The target was an EthD domain-containing protein from Mycobacteriales.

Target sequence: MPDNIVRAILIAHVQPKDNLEDEFNRWYDDIHIPQVVDRIAGVVSGKRYRYAEEQLVDASGAPPTRYLTMYEIETHDLADTVDRLGAALTDGTLDMSESLDTENQPPILHFYGSVSS

Starting minibinder sequence: SPLERFERGAARIHRSFIRLYRTPGISEDLRAEVLWNMIMVMQAVSKVLKAAEEAGGGDSEEFKRAAREVLASGREIVASLRRAVEEELAQ

Predicted starting complex, target first:
Amino acid sequence: MPDNIVRAILIAHVQPKDNLEDEFNRWYDDIHIPQVVDRIAGVVSGKRYRYAEEQLVDASGAPPTRYLTMYEIETHDLADTVDRLGAALTDGTLDMSESLDTENQPPILHFYGSVSS
Amino acid sequence: SPLERFERGAARIHRSFIRLYRTPGISEDLRAEVLWNMIMVMQAVSKVLKAAEEAGGGDSEEFKRAAREVLASGREIVASLRRAVEEELAQ
Repeated sequence: MPDNIVRAILIAHVQPKDNLEDEFNRWYDDIHIPQVVDRIAGVVSGKRYRYAEEQLVDASGAPPTRYLTMYEIETHDLADTVDRLGAALTDGTLDMSESLDTENQPPILHFYGSVSS
Repeated sequence: SPLERFERGAARIHRSFIRLYRTPGISEDLRAEVLWNMIMVMQAVSKVLKAAEEAGGGDSEEFKRAAREVLASGREIVASLRRAVEEELAQ
């Protein structure tokens, strides 16, 4: 058992604004993920995924967003990590991009803790 | 000072976003829209403050122009979201 480390993930469903997808992808890869991993204690990695063409059930509904980021978290206090991320989104720690859709398909952020303790 | 006035104006905008975000009964979609617009506006505020600090003060004409633009934009966004909240609650 890890004695004092909580393992978790953050799933971020995110969408670019229309006609800004290239800018969104560059910002996300070159700036956003590196800043989150470097500047938010507890976040150890981030990987991006795009909604695939291959699905088990065709046309059963569009996903909420075309892009998903999974961040791996290793922290002594998940609530503190969540609070630090929230602050970083507003206080200039993270450079946000106008290419991120915040109106039509705003980001959806969900944290999942490891089921093993 | 112009910097202090900017900081007070930004704080008022932030409180307005928080009040809208905390409004009981709004949909999860609208609540998310309020939250993410708050994040983007307050990020713009932070960028103006950082630029002023790096330039050694907050009294240049460049700072004053940027500050006015950010506050005006933030107020317009808050007003639009307030209307959306009121319309949703009136349903």

All structures and effects on binding described here were computed, and none was tested by experiment.

The first variant changed binder tryptophan 36 to leucine, in the second helix, and was a poorer predicted binder than the starting design. Neither design could be placed on the target with confidence, so contacts could not explain the difference, although the loss of a broad aromatic surface may have mattered. The starting design remained the baseline.

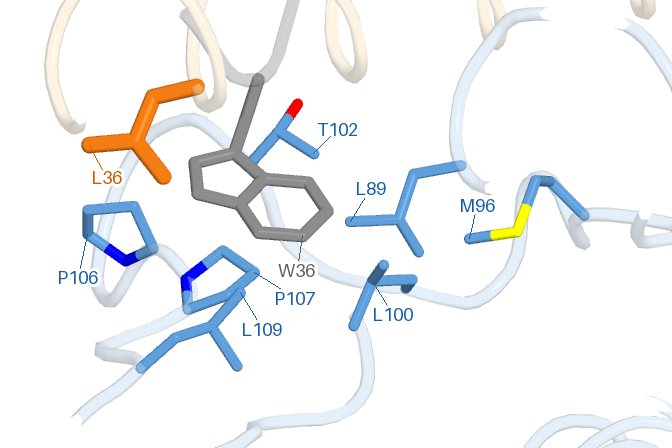
Binder tryptophan 36 to leucine, with the old side chain in gray, the new one in orange and target residues, including Leu89, Pro106, Pro107 and Leu109, in blue. Only one of the repeated predictions is pictured each time, with dashes for its possible hydrogen bonds; the discussion ignores those that don't recur across predictions.

Changing binder glutamine 43 to asparagine, in the same helix, gave a far better predicted binder. The model now settled into a defined complex, in which Asn43 hydrogen-bonded to the backbone of target Leu89 and Leu94 and rested against Met96. Asparagine carries the same amide as glutamine on a chain one carbon shorter, which probably suited the distance to this backbone. The variant became the baseline.

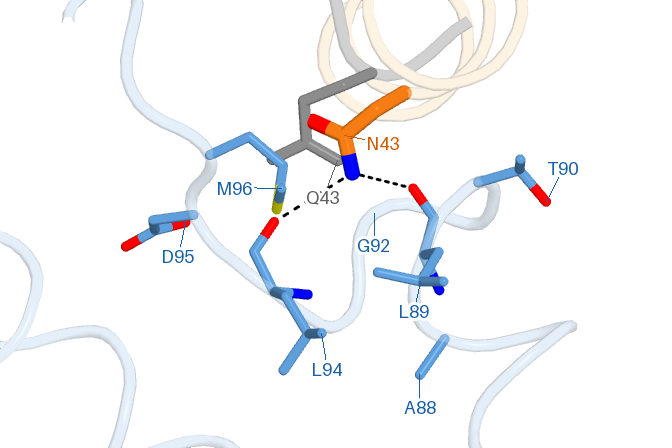
Binder glutamine 43 to asparagine, near target Leu89, Leu94 and Met96.

Two second-helix replacements, glutamate 33 to leucine and serine 46 to aspartate, were together predicted to be very harmful. Binder Leu33 still touched target Glu103, without the former pairing of like charges. Binder Asp46 lay against target Gly92 instead of Asp91 and lacked the serine's hydrogen bond to the Thr90 backbone, and several other contacts shifted. Losing that bond while bringing a carboxylate near target Asp91 may have been costly, but the two effects were not separated.

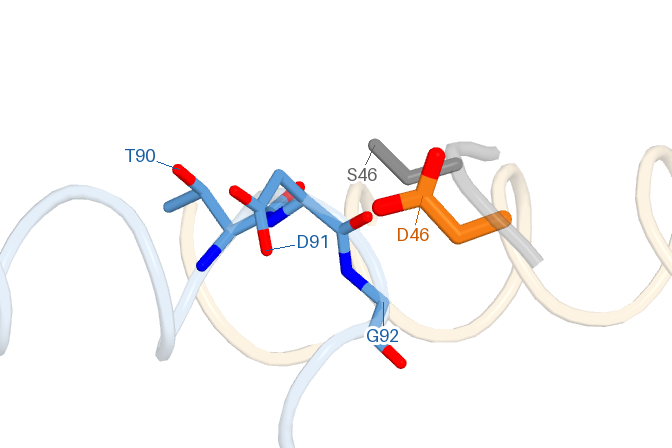
Binder serine 46 to aspartate, beside target Thr90, Asp91 and Gly92.

Binder asparagine 37 to glutamate, combined with asparagine 43 to tyrosine, produced a far poorer predicted binder than the baseline. Glu37 kept a hydrogen bond to target Thr102 but put a negative charge near target Glu103. Tyr43 exchanged the asparagine's backbone bonds for bonds to target Asp95 and Met96, while binder Ser46 and Lys47 lost their own bonds to the target backbone. Both charge repulsion and the bulk of the ring could have contributed.

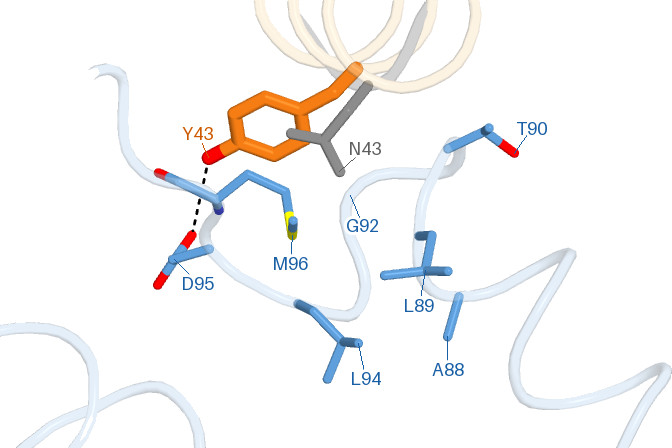
Binder asparagine 43 to tyrosine, with target Gly92, Asp95 and Met96 among the residues shown.

The next variant changed binder serine 46 to valine and lysine 47 to arginine, a pair predicted to be very harmful. Val46 touched target Asp91 and Gly92 but had no hydroxyl to bond with the Thr90 backbone. Arg47 only grazed target Asp95 and Met96, whereas the lysine had formed a salt bridge with Asp95 and a hydrogen bond to the Gly92 backbone. In this combination, keeping the positive charge was not enough to keep those interactions.

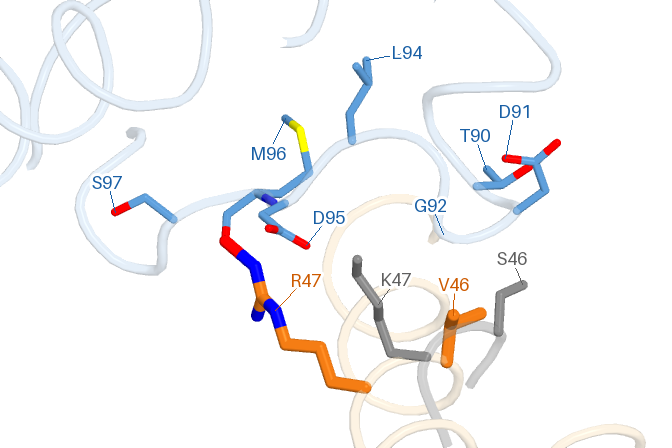
Binder serine 46 to valine and lysine 47 to arginine, facing target Thr90, Gly92 and Asp95.

Alanine 72 to serine, in the binder's third helix, was predicted to be harmless but brought no gain. Neither residue made lasting contact with the target, which probably left the added hydroxyl with little to influence. Alanine was retained.

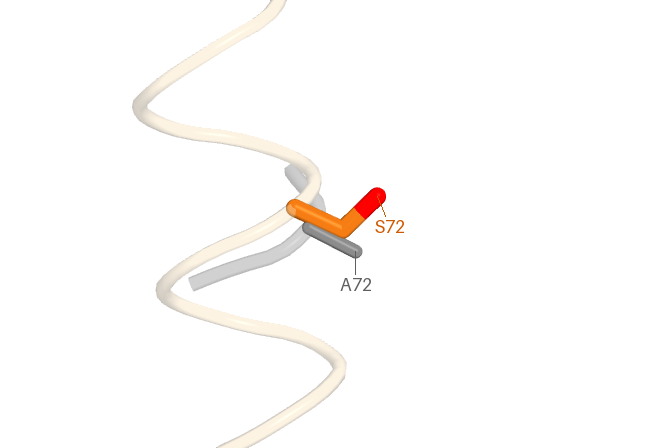
Binder alanine 72 to serine, with no target residue close enough to draw.

With binder glutamate 33 changed to tyrosine, the design was a poorer predicted binder. The ring lay against target Glu103, as the glutamate had, and removed the like-charge pairing. However, binder Ala32 lost its packing with target Pro106, as did binder Lys47 with target Gly92. Removing the negative charge was therefore insufficient, perhaps because the ring disturbed the seating of the helix.

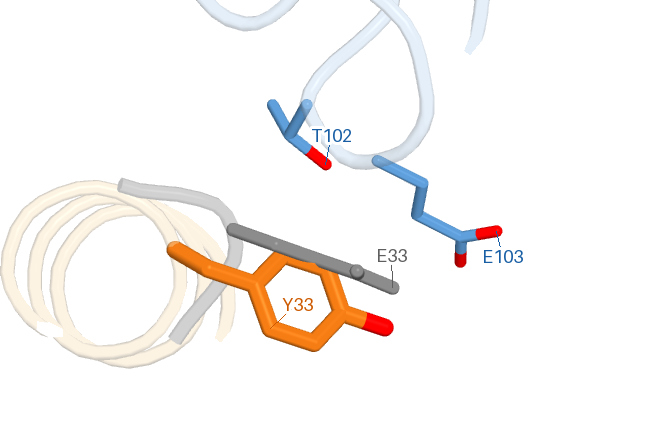
Binder glutamate 33 to tyrosine, next to target Thr102 and Glu103.

At the neighboring binder position, alanine 32 to arginine was predicted to be helpful. Alanine had touched only target Pro106, whereas arginine also reached Ile108 and hydrogen-bonded to the Pro106 backbone. Its long aliphatic stem and hydrogen-donating tip apparently outweighed the loss of the bond between binder Asn43 and target Leu89. Arg32 joined Asn43 in the baseline.

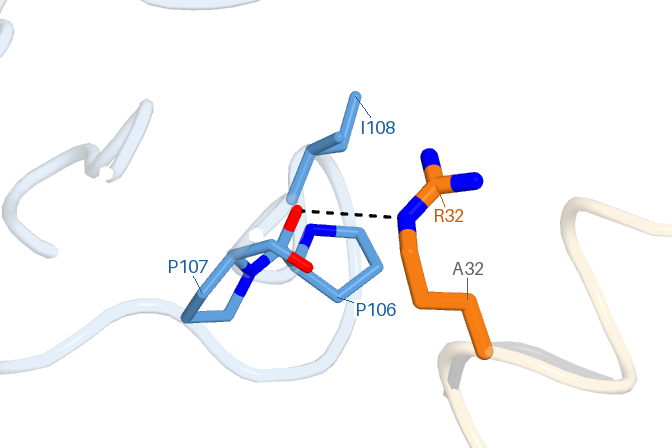
Binder alanine 32 to arginine, alongside target Pro106, Pro107 and Ile108.

Changing binder asparagine 43 to valine made a far poorer predicted binder. Valine touched target Thr90 and Met96 but could not reproduce the hydrogen bond to the Leu94 backbone. Binder Met42 also parted from target Thr90, and binder Lys47 from target Gly92. Taken with the glutamine and tyrosine variants, this suggested that the site favored a hydrogen-bonding group at a particular, short reach.

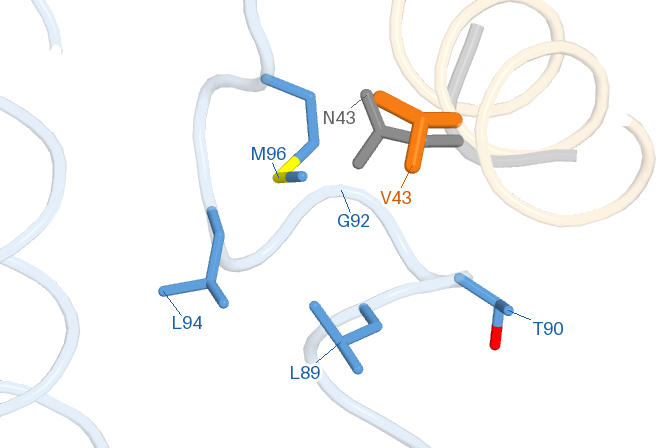
Binder asparagine 43 to valine, near target Thr90, Leu94 and Met96.

Binder aspartate 29 to leucine and glutamate 33 to arginine, made together early in the second helix, yielded a better predicted binder. Leu29 settled against target Pro106, which the aspartate had scarcely reached. Arg33 formed a salt bridge with target Glu103 and hydrogen-bonded to its backbone, and binder Asn37 gained a bond to the same residue. Nonpolar packing and complementary charge were both plausible causes, and neither was tested alone. Both replacements entered the baseline.

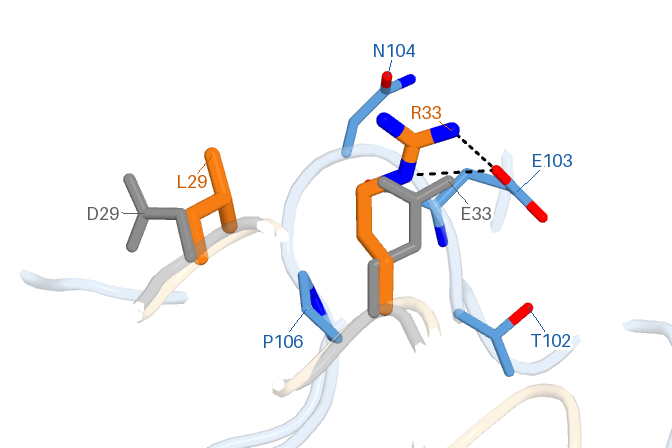
Binder aspartate 29 to leucine and glutamate 33 to arginine, opposite target Glu103 and Pro106.

Methionine 38 to lysine in the binder's second helix, paired with glutamate 76 to arginine in its third, was predicted to be neutral. Neither position engaged the target consistently before or after, so extra positive charge away from the interface seemed to offer nothing. The baseline was unchanged.

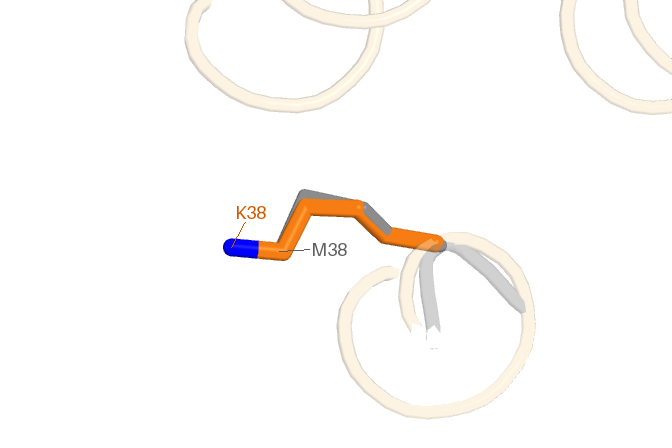
Binder methionine 38 to lysine, with no target residue near enough to be shown.

The variant with binder leucine 29 to glutamine and serine 46 to glutamine was a poorer predicted binder. Gln29 stayed against target Pro106 and added a hydrogen bond to the Asn104 backbone. Gln46 still touched target Asp91 but lost the bond to Thr90, and binder Asn43 lost a bond it had by then formed to the target Gly92 backbone. The recurring loss of the Thr90 bond pointed to binder position 46, although serine was never replaced on its own.

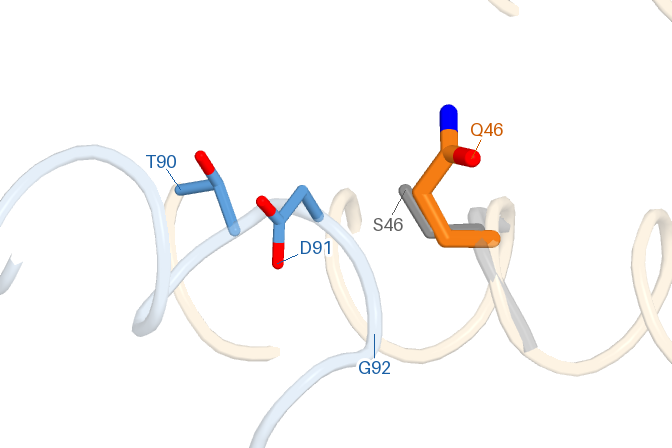
Binder serine 46 to glutamine, beside target Thr90, Asp91 and Gly92.

In the binder's first helix, phenylalanine 17 to leucine left predicted binding about the same. Neither the aromatic ring nor the smaller aliphatic side chain had a persistent partner on the target, consistent with a position outside the interface. The replacement was not carried forward.

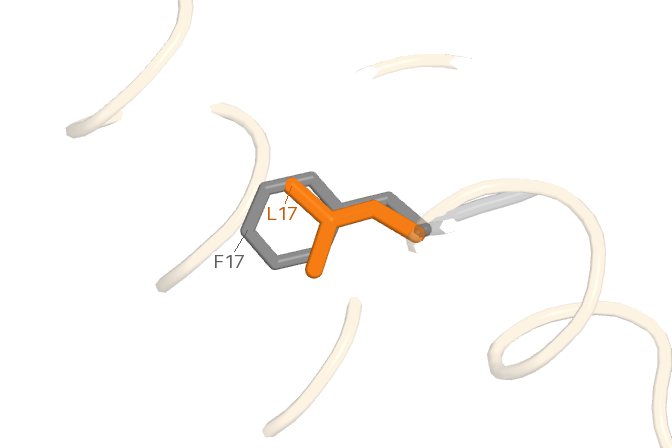
Binder phenylalanine 17 to leucine, with no target residue within drawing distance.

Binder asparagine 37 to tyrosine was predicted to be harmless, though no improvement. The asparagine had hydrogen-bonded to target Glu103 and to both the side chain and backbone of Thr102. Tyrosine kept the Glu103 bond and leaned on both residues, so added packing may have offset the lost bonds. Asn37 stayed in the baseline.

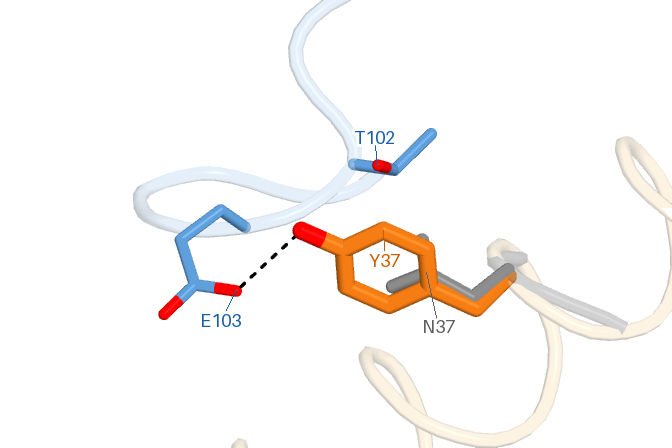
Binder asparagine 37 to tyrosine, next to target Thr102 and Glu103.

Changing lysine 50 to methionine, further along the binder's second helix, gave neither a better nor a poorer predicted binder. Methionine lay against target Gly92, which the lysine had only brushed. This contact at the rim of the interface was presumably too small to matter, and it was not adopted.

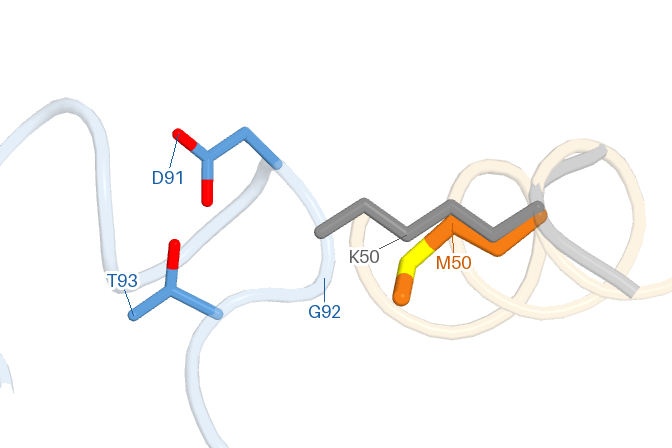
Binder lysine 50 to methionine, near target Asp91, Gly92 and Thr93.

Binder methionine 40 to phenylalanine was predicted to be neutral. The ring preserved the contacts with target Met96 and Thr102 and extended to Ser97 and Leu100, while binder Asn43 came against target Leu89. Binder Asn37, however, lost its hydrogen bonds to target Thr102. The gains and losses may have canceled, and methionine was kept.

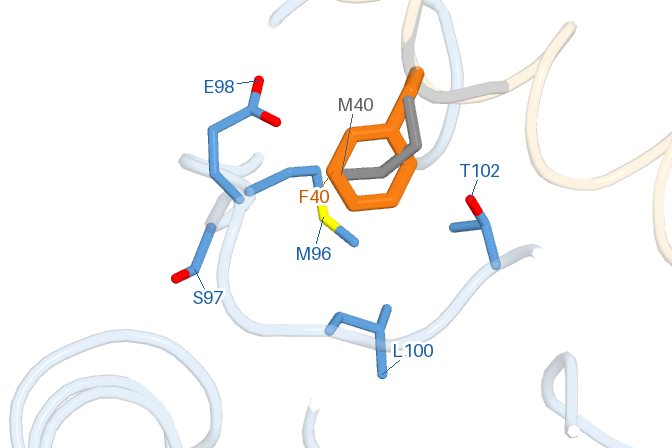
Binder methionine 40 to phenylalanine, among target Met96, Ser97, Leu100 and Thr102.

Glutamate 28 to aspartate and alanine 44 to lysine, both in the binder's second helix, together made no clear difference to predicted binding. Position 28 had no regular target contact with either residue. Lys44, unlike the alanine, reached target Glu98 to form a salt bridge. Binder Arg32 regained a bond to the target Pro106 backbone that had lapsed in the baseline, while binder Asn37 lost its bond to the target Thr102 backbone. Salt bridges exposed to water often contribute little, which may have applied here. Neither replacement was retained.

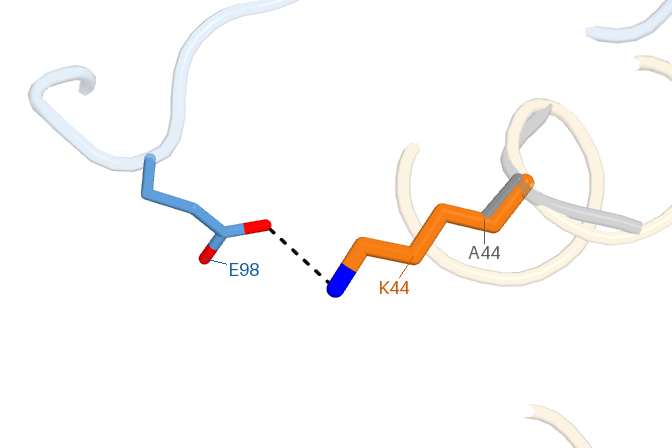
Binder alanine 44 to lysine, shown with target Glu98.

The best design overall combined glutamine 43 to asparagine, alanine 32 to arginine, aspartate 29 to leucine and glutamate 33 to arginine. It was a far better predicted binder than the starting design, and its interface was modeled with confidence.

Final sequence: SPLERFERGAARIHRSFIRLYRTPGISELLRRRVLWNMIMVMNAVSKVLKAAEEAGGGDSEEFKRAAREVLASGREIVASLRRAVEEELAQ

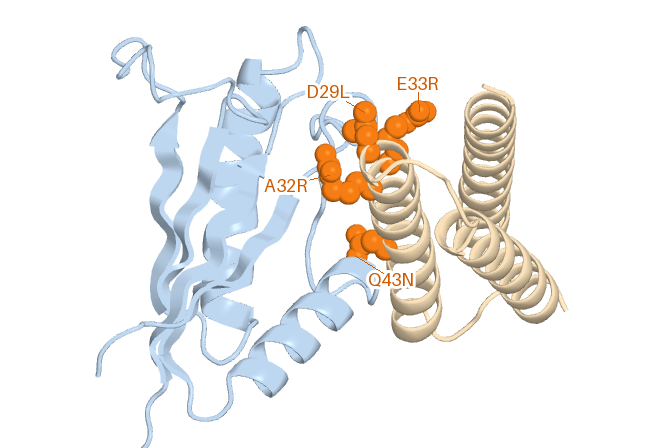
The whole final complex, with the target in pale blue, the binder in pale orange and the side chains that differ from the start as orange spheres.

Overall, the predictions favored a binder whose second helix lay along the target's loops and bonded to their backbone. The clearest preference was for the short amide of binder Asn43, which in the final model bonded to the backbone of target Gly92 and Leu94. Beside it, the small hydroxyl of binder Ser46 met the target Thr90 backbone, and binder Lys47 engaged target Gly92 and Asp95, although support for these two came only from paired replacements. In the middle, the large ring of binder Trp36 covered target Leu89, Thr102, Pro106, Pro107 and Leu109 and bonded to the Pro107 backbone, with binder Ile39, Met40 and Met42 adding nonpolar packing. At the other end, the models favored arginine at binder position 32, against target Pro106 and Ile108, and the pairing of a nonpolar Leu29 with a positive Arg33, facing target Pro106 and Glu103 respectively.

The predictions argued against longer, bulkier or nonpolar residues at binder position 43, leucine at 36 and tyrosine at 33. Less directly, they disfavored giving up Ser46 or placing acidic side chains near target Asp91 and Glu103. Aromatic residues were tolerated at binder positions 37 and 40, while extra contacts at the rim and replacements away from the interface brought no predicted benefit.